Side-chain replacements in a minibinder against ribosomal RNA small subunit methyltransferase H

The target is ribosomal RNA small subunit methyltransferase H, an enzyme that methylates 16S rRNA. The site spans several loops and short helices, mixing positively charged side chains with aromatic rings and exposed backbone. Every structure and binding effect here is computed, and none of the binders has been made or assayed.

Target sequence: MKEGPISSSSNFNHIPVMGKEIIRSLKELPSELTKKGLIIDATIGGGGHSAQILENFPGIKIIGLDQDPMAIKAASKKLIKFGTRIEIISTNFADFSHHEQAICVLADLGVSSHQLDEPSRGFSFRLNGPIDMRMNPKEGSSAAELIETLSEQNLADLIYELGEEKRSRRIARKIKNDLAENGPYSGTQDLSYAIAGCFPPKQRYGRIHPSTRTFQALRIAVNNELGSLESLLLKAPNWLLENGLFMVMSFHSLEDRRVKSSFKTDNRLKVLSKKPIRASPEEIELNPRSKSAKLRISAKKFLT

Starting binder, 73 residues in four helices: MNKELIIKKLEELEKLVKKGASEEEKQEFYRKAVKELKEKGSEEQKEIFQDFFEQELLFGFFDLEFVKNYLKQ

This is the structural model for those sequences.
């Protein structure tokens, strides 16, 4: 009659976004799968979800993927105690391939706290830094290079389509004019200030910072995040055993719409609920990362 | 008057961010602040704090002067 192996205070302080729902869904699989199964964590990040899974299922092994060296370093440190039950691979999940073996593929599409707390990575504007935003800083063009090389029209289209920002034309014009007149922005704070200035004062001070959508658009473009997501959605069902779970947690509408559409139209998958799973108000009061999260789960169909 | 508590909590958040507080420290602060806003503030103030705190955690977009201007409206 002994309860679970982990104290509530320890689990409470380290519970990843919607971790209880993920664990519950895994416990609903036949026990023979969870006694000796493989999970692919396509977005290992700092290792939070993987740690929780490994603690709750002693027979499970995890292959964890991430392209960001800072995430890999953090996950390796957090997960070292699990030994050979965790393998971390430095890769974009869009480039990953695996044979049909996994009982679950998990993807958490948020930016990690390690990326945000390092100003030199340029993901945020609360701390000034170079306008970079690359998840893999060793490859590709930075966000600074992107705003310099795109035409005003293509930059406006990018901001509109990837940020859903109605002021995209005004923002793109401001950016290109600033670059032409003053040269490169000195950092993320100067860029954010320029973007905020494109809003009338009444619309500038809402519950969402005026630069949010533009920064998200640039990040998505720099990293090809939606293209990578589409590749994952196409490939990951092939990695699953029959009845294996595909779990995707998204944090904005562009991600969620793609996950929803893919789960609905892919003949390899059965949608387990039509509505996304969201955190309860009680969870949101305890875990602030859960407020915008949407979890969708599908299962690999049994082919006859 | 109604805004005194939420402004105080947002100022405390800025201090945590500037000193480089860990995610664990920020989340513990969040839980205490949400509880206090629920008990001594309003549901609206709690939700506003949650919105701005989430932007800090997910995106690193917290800007105290921006939020103060929002609250003045």
């Amino acid at each position: 009659m002994k309860e679970g192996p982990i104290s509530s205070s320890s689990n409470f302080n380290h519970i990843p976004v919607m971790g209880k729902e993920i664990i519950r869904s895994l416990k609903e699989l036949p026990s023979e799968l969870t006694k000796k199964g493989l999970i692919i964590d396509a977005t290992i990040g700092g290792g939070g979800h993987s740690a929780q899974i490994l603690e709750n299922f002693p027979g499970i092994k995890i292959i964890g993927l991430d392209q960001d060296p800072m995430a890999i370093k953090a996950a390796s440190k957090k997960l070292i105690k699990f030994g050979t039950r965790i393998e971390i691979i430095s890769t974009n999940f869009a480039d990953f391939s695996h044979h049909e073996q996994a009982i679950c593929v998990l993807a958490d599409l948020g930016v990690s706290s390690h990326q945000l707390d390092e100003p030199s990575r340029g993901f945020s504007f609360r701390l000034n830094g170079p306008i970079d935003m690359r998840m893999n800083p060793k490859e590709g063009s930075s966000a600074a290079e992107l705003i310099e090389t795109l035409s005003e029209q293509n930059l406006a289209d990018l901001i509109y389509e990837l940020g859903e920002e109605k002021r995209s034309r005004r923002i793109a014009r401001k950016i290109k004019n600033d670059l032409a007149e003053n040269g490169p922005y000195s950092g993320t704070q100067d860029l954010s200030y320029a973007i905020a200035g494109c809003f009338p004062p009444k619309q500038r001070y809402g519950r969402i910072h005026p630069s949010t959508r533009t920064f998200q658009a640039l990040r998505i473009a720099v990293n090809n995040e939606l293209g990578s997501l589409e590749s994952l959605l196409l490939k990951a069902p092939n990695w699953l055993l029959e009845n294996g779970l595909f779990m995707v947690m998204s944090f904005h509408s562009l991600e969620d719409r793609r996950v929803k559409s893919s789960f609905k139209t892919d003949n390899r998958l059965k949608v387990l609920s039509k509505k996304p799973i969201r955190a309860s108000p009680e969870e949101i009061e305890l875990n602030p990362r859960s407020k915008s999260a949407k979890l969708r789960i599908s299962a690999k169909k049994f082919l006859t | 008057m109604n805004k005194e508590l939420i402004i105080k909590k947002l100022e405390e958040l800025e201090k945590l961010v500037k000193k480089g507080a860990s995610e664990e420290e920020k989340q513990e602060f969040y839980r205490k602040a949400v509880k206090e806003l629920k008990e001594k503030g309003s549901e609206e103030q709690k939700e506003i704090f949650q919105d701005f705190f989430e932007q800090e955690l997910l995106f690193g977009f917290f800007d105290l002067e921006f939020v103060k201007n929002y609250l003045k409206q």

Below, residues numbered up to 73 belong to the binder, and those above 100 to the target.

The first candidate is L58N, in helix 3, where the leucine rests against the target's F251 and R289. The modelled interaction gets stronger, and this becomes the current lead. Asparagine stays against R289 and hydrogen bonds to its backbone, which leucine's side chain cannot do. That bond probably outweighs the lost contact with F251.

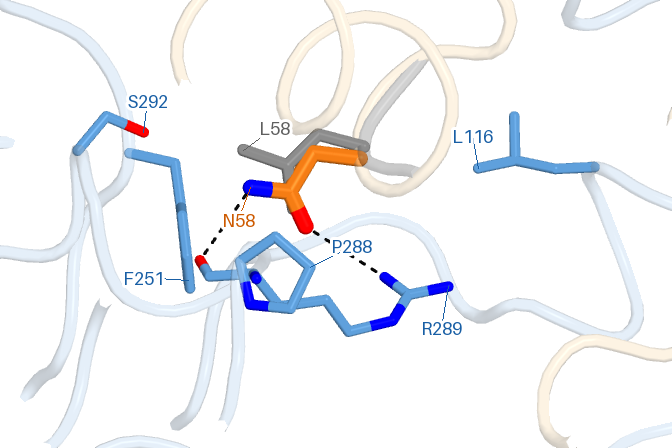
L58N near target F251, R289 and S292, with the old side chain gray, the new one orange and target residues blue. Dashes in these pictures mark polar contacts in a single prediction; the discussion ignores those that don't recur across predictions.

Next comes Y30K/F52D/F66A. Y30 in helix 2 covers target E285 and P288 and bonds to the I284 backbone, F52 in helix 3 leans on R207, and F66 in helix 4 lies along the stretch from R204 to P210. Predicted affinity is far lower, so the candidate is dropped. Its placement on the target is too uncertain to read new contacts. Stripping out three aromatic rings plausibly removes too much packing, though none can be blamed individually.

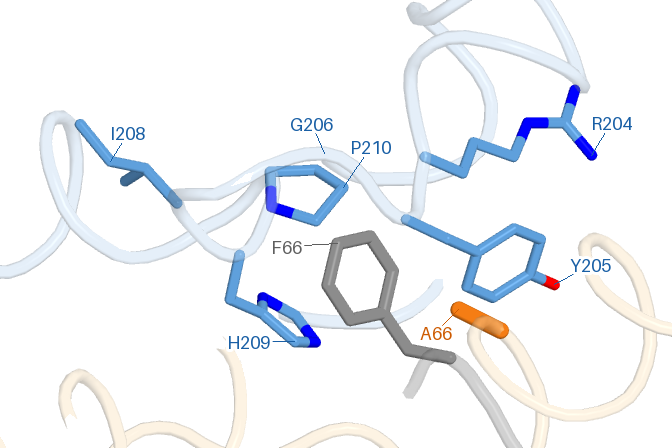
F66A, with target R204, Y205, H209 and P210.

L57F enlarges a helix 3 leucine that touches target P288 and R289. It is predicted to be neutral, and leucine stays. The ring meets the same residues while a backbone hydrogen bond to R289 disappears, so extra bulk seems to buy nothing.

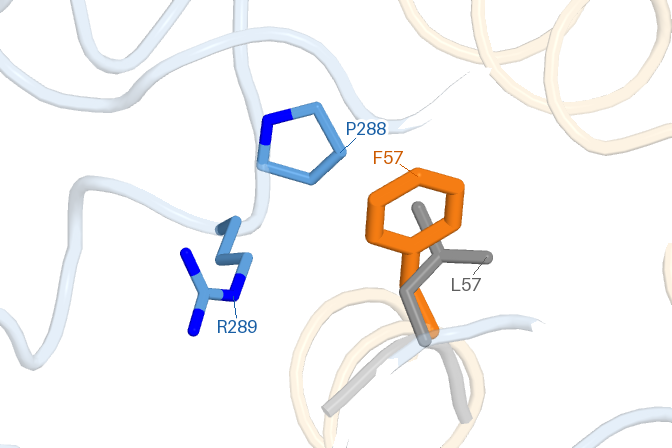
L57F beside target P288 and R289.

V17I/Q27L/F66H spans three helices. V17 in helix 1 touches target R126 and L127, Q27 in helix 2 touches P288, and F66 lies against the loop carrying Y205 and H209. This candidate is predicted to bind more tightly, and all three replacements carry forward. I17 and L27 keep the same partners, with leucine perhaps a better match for the nonpolar proline ring. H66 covers less of the loop but hydrogen bonds to the G206 backbone, and binder D63 gains a bond to H209. The credit cannot be divided among them.

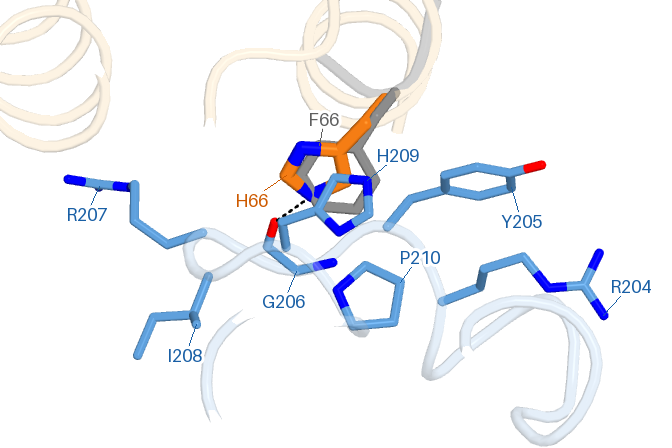
F66H alongside target Y205, G206 and H209.

E54S shortens a helix 3 glutamate that contacts target P288 and K291 and hydrogen bonds to S292. Predicted affinity is essentially unchanged, so the current lead keeps E54. Serine retains the packing and bonds to the P288 backbone instead, apparently an even trade.

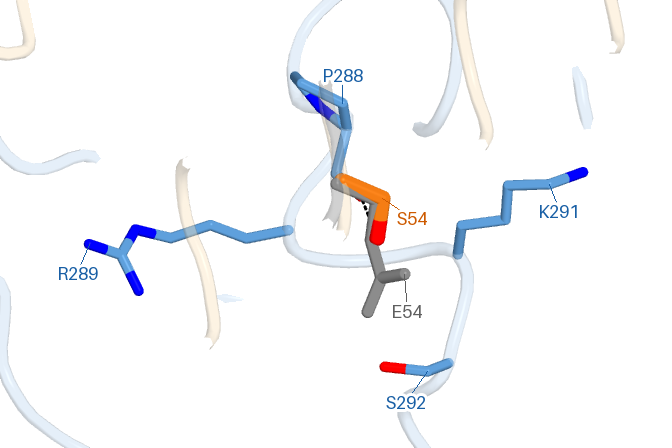
E54S with target P288, K291 and S292.

Also in helix 3, Q50I/E56D replaces a glutamine lying against target K291 and a glutamate salt-bridged to R126. The pair is predicted to boost binding and joins the current lead. I50 now meets I284, a natural hydrophobic pairing. D56 keeps the salt bridge and adds a backbone hydrogen bond to R126, perhaps because the shorter acid lets the chains approach. Elsewhere, binder E47 pairs with K291, while binder K26 loses its bridge to D117. Either replacement could supply the gain.

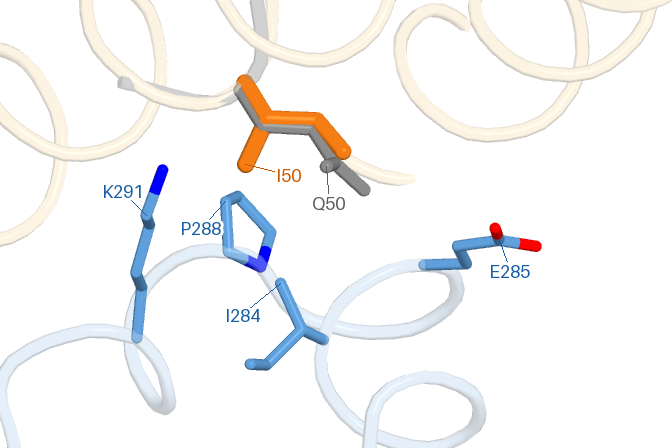
Q50I near target I284 and K291.

N58E puts a charge where the asparagine now touches target F251 and hydrogen bonds to S292 and to R289, including its backbone. The modelled interaction gets much weaker, and N58 is retained. Glutamate forms a salt bridge with R289 but loses the asparagine's hydrogen bonds. Like leucine, it has no side-chain donor, which suggests that this spot prefers a compact, neutral amide even with an arginine next door.

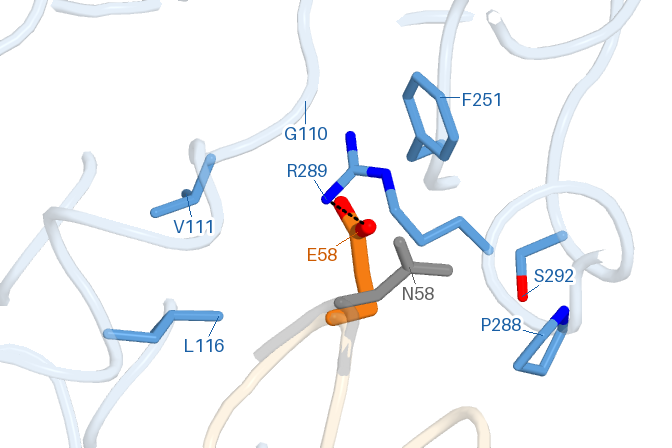
N58E among target F251, R289 and S292.

In Q55F/F61W, the helix 3 glutamine bonds to the backbone of target R207, and the loop phenylalanine nestles among F125, T212, F215 and Q216. Predicted binding hardly moves, and neither is adopted. F55 swaps the hydrogen bond for contact with R207 and I208, while W61 loses F215. Both may be tolerated, or their effects may cancel.

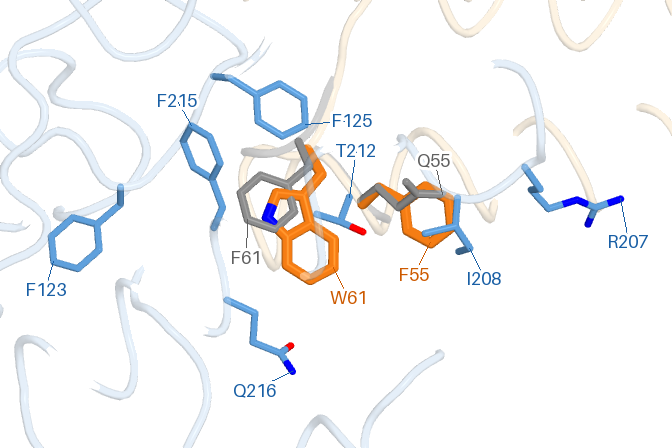
Q55F/F61W with target F125, R207, I208, T212, F215 and Q216.

Y30F/D56H/L57F alters the tyrosine bonded to the target's I284 backbone, the aspartate paired with R126, and the leucine on P288 and R289. The combination is predicted to be deleterious and is set aside. F30 lacks the hydroxyl for that backbone bond, and H56 still hydrogen bonds to R126 but forms no salt bridge. Since L57F alone is neutral in an earlier background, those losses are the likelier causes.

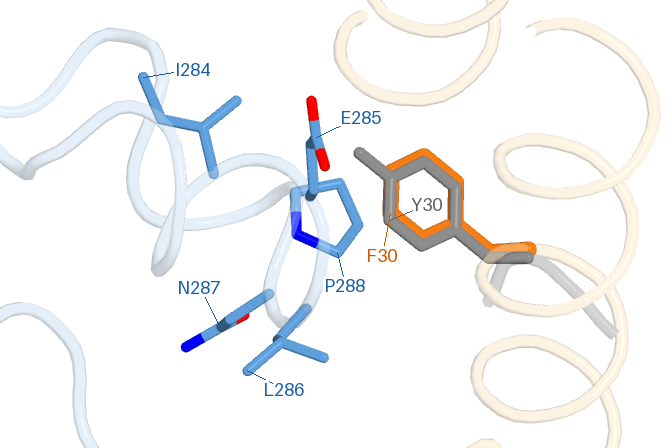
Y30F against target I284, E285, L286 and P288.

Then comes E23N/L27T/Y70T. E23 in helix 2 bonds to target S113 and pairs with R289, L27 sits on P288, and Y70 in helix 4 covers Y205 through R207, bonding to the arginine. Predicted affinity is lower, leaving the current lead in place. N23 bonds to S113 and D117 without the salt bridge, T27 leaves P288 and only grazes L286, and T70 reaches just G206. Lost charge pairing and lost packing may both contribute.

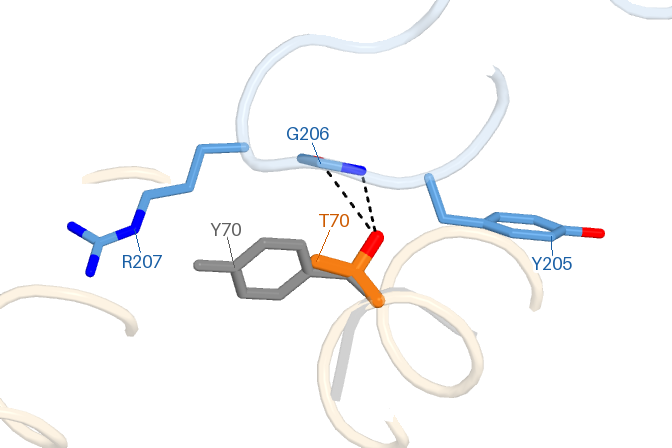
Y70T beside target Y205, G206 and R207.

E23K alone reverses the charge facing target S113 and R289. It is predicted to diminish binding, so glutamate stays. Lysine merely brushes S113 and D117, and binder L57 also loses touch with R289. Together with the previous candidate, this points to a preference for an acid here.

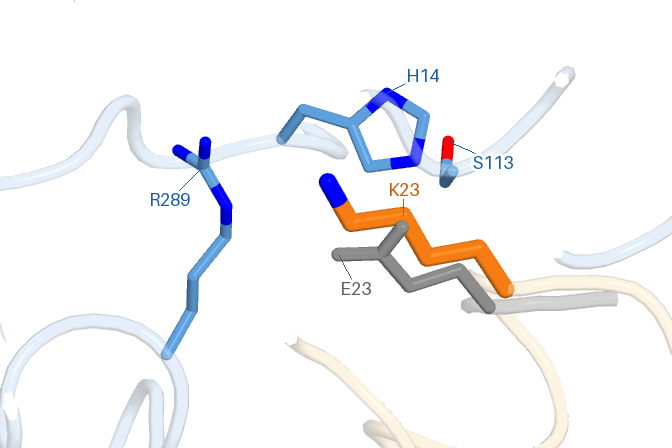
E23K near target S113 and R289.

K26Y/G60V/D63E changes a helix 2 lysine close to the like-charged target R126, plus two loop residues: G60, bonded backbone to backbone with F125 and R126, and D63, bonded to H209. This candidate is predicted to bind far more weakly and is discarded. Y26 and E63 make only glancing contact. V60 presses against F125, H209 and T212, and the glycine's backbone bonds are gone. A branched side chain probably prevents the close approach that glycine allows, although G60V is not tried alone.

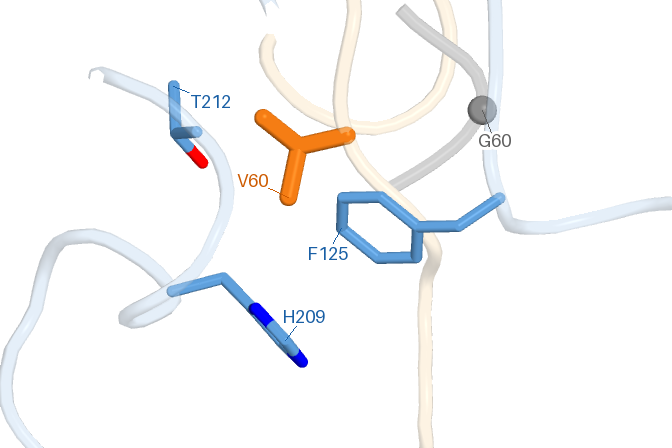
G60V with target F125, H209 and T212, the old binder superimposed on the new pose.

R31Q removes a helix 2 charge from a residue that touches target L286 and bonds to its backbone. The modelled interaction is about as strong as before, and R31 remains. Glutamine reproduces both contacts, so the charge appears dispensable.

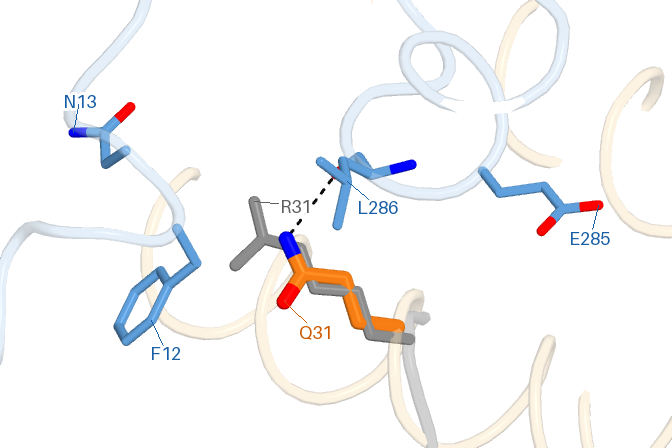
R31Q next to target E285 and L286.

L57I/N58E/F59Y changes consecutive helix 3 residues: L57 on target P288 and R289, N58 bonded to R289 and S292, and F59 against F251. Predicted affinity is lower, and the current lead stands. I57 keeps its partners, Y59 bonds to the F251 backbone, and E58 again exchanges hydrogen bonds for a salt bridge. N58E is the likely culprit, but the contacts do not settle why the penalty is smaller than with that replacement alone.

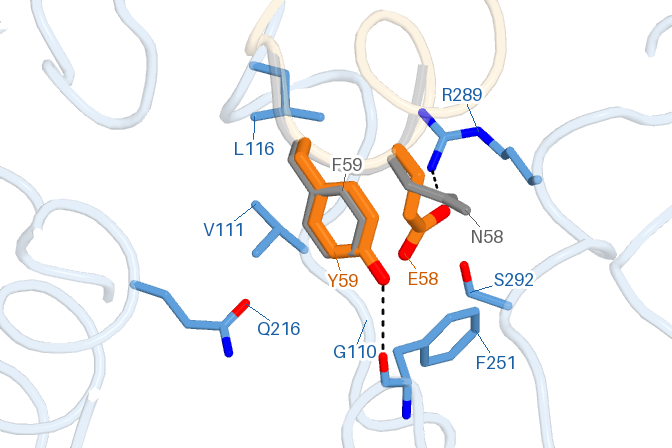
N58E/F59Y around target F251, R289 and S292.

The best design overall carries V17I/Q27L/Q50I/E56D/L58N/F66H. It is predicted to bind far more tightly than the start, with a confidently modelled interface.

Final sequence: MNKELIIKKLEELEKLIKKGASEEEKLEFYRKAVKELKEKGSEEQKEIFIDFFEQDLNFGFFDLEHVKNYLKQ

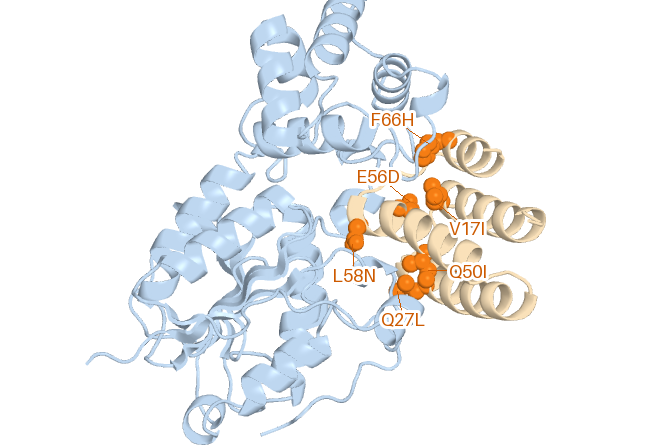
The final complex, with the target pale blue, the binder pale orange and side chains that differ from the start as orange spheres.

For this target, the predictions favor a binder that hydrogen bonds to exposed backbone. The clearest case is a neutral amide at binder position 58, and combined replacements suggest the same role for tyrosine at 30, glycine at 60 and histidine at 66. They also favor acids at 23 and 56, facing target R289 and R126. Less certainly, they favor aliphatic side chains at 27 and 50 against P288 and I284, and aromatic rings at 52 and 70 against R207. Positions 31, 54 and 57 tolerate the single replacements tried. The changes to avoid, as modelled, are glutamate at 58, lysine at 23, removal of several interface rings at once and, probably, bulk at 60.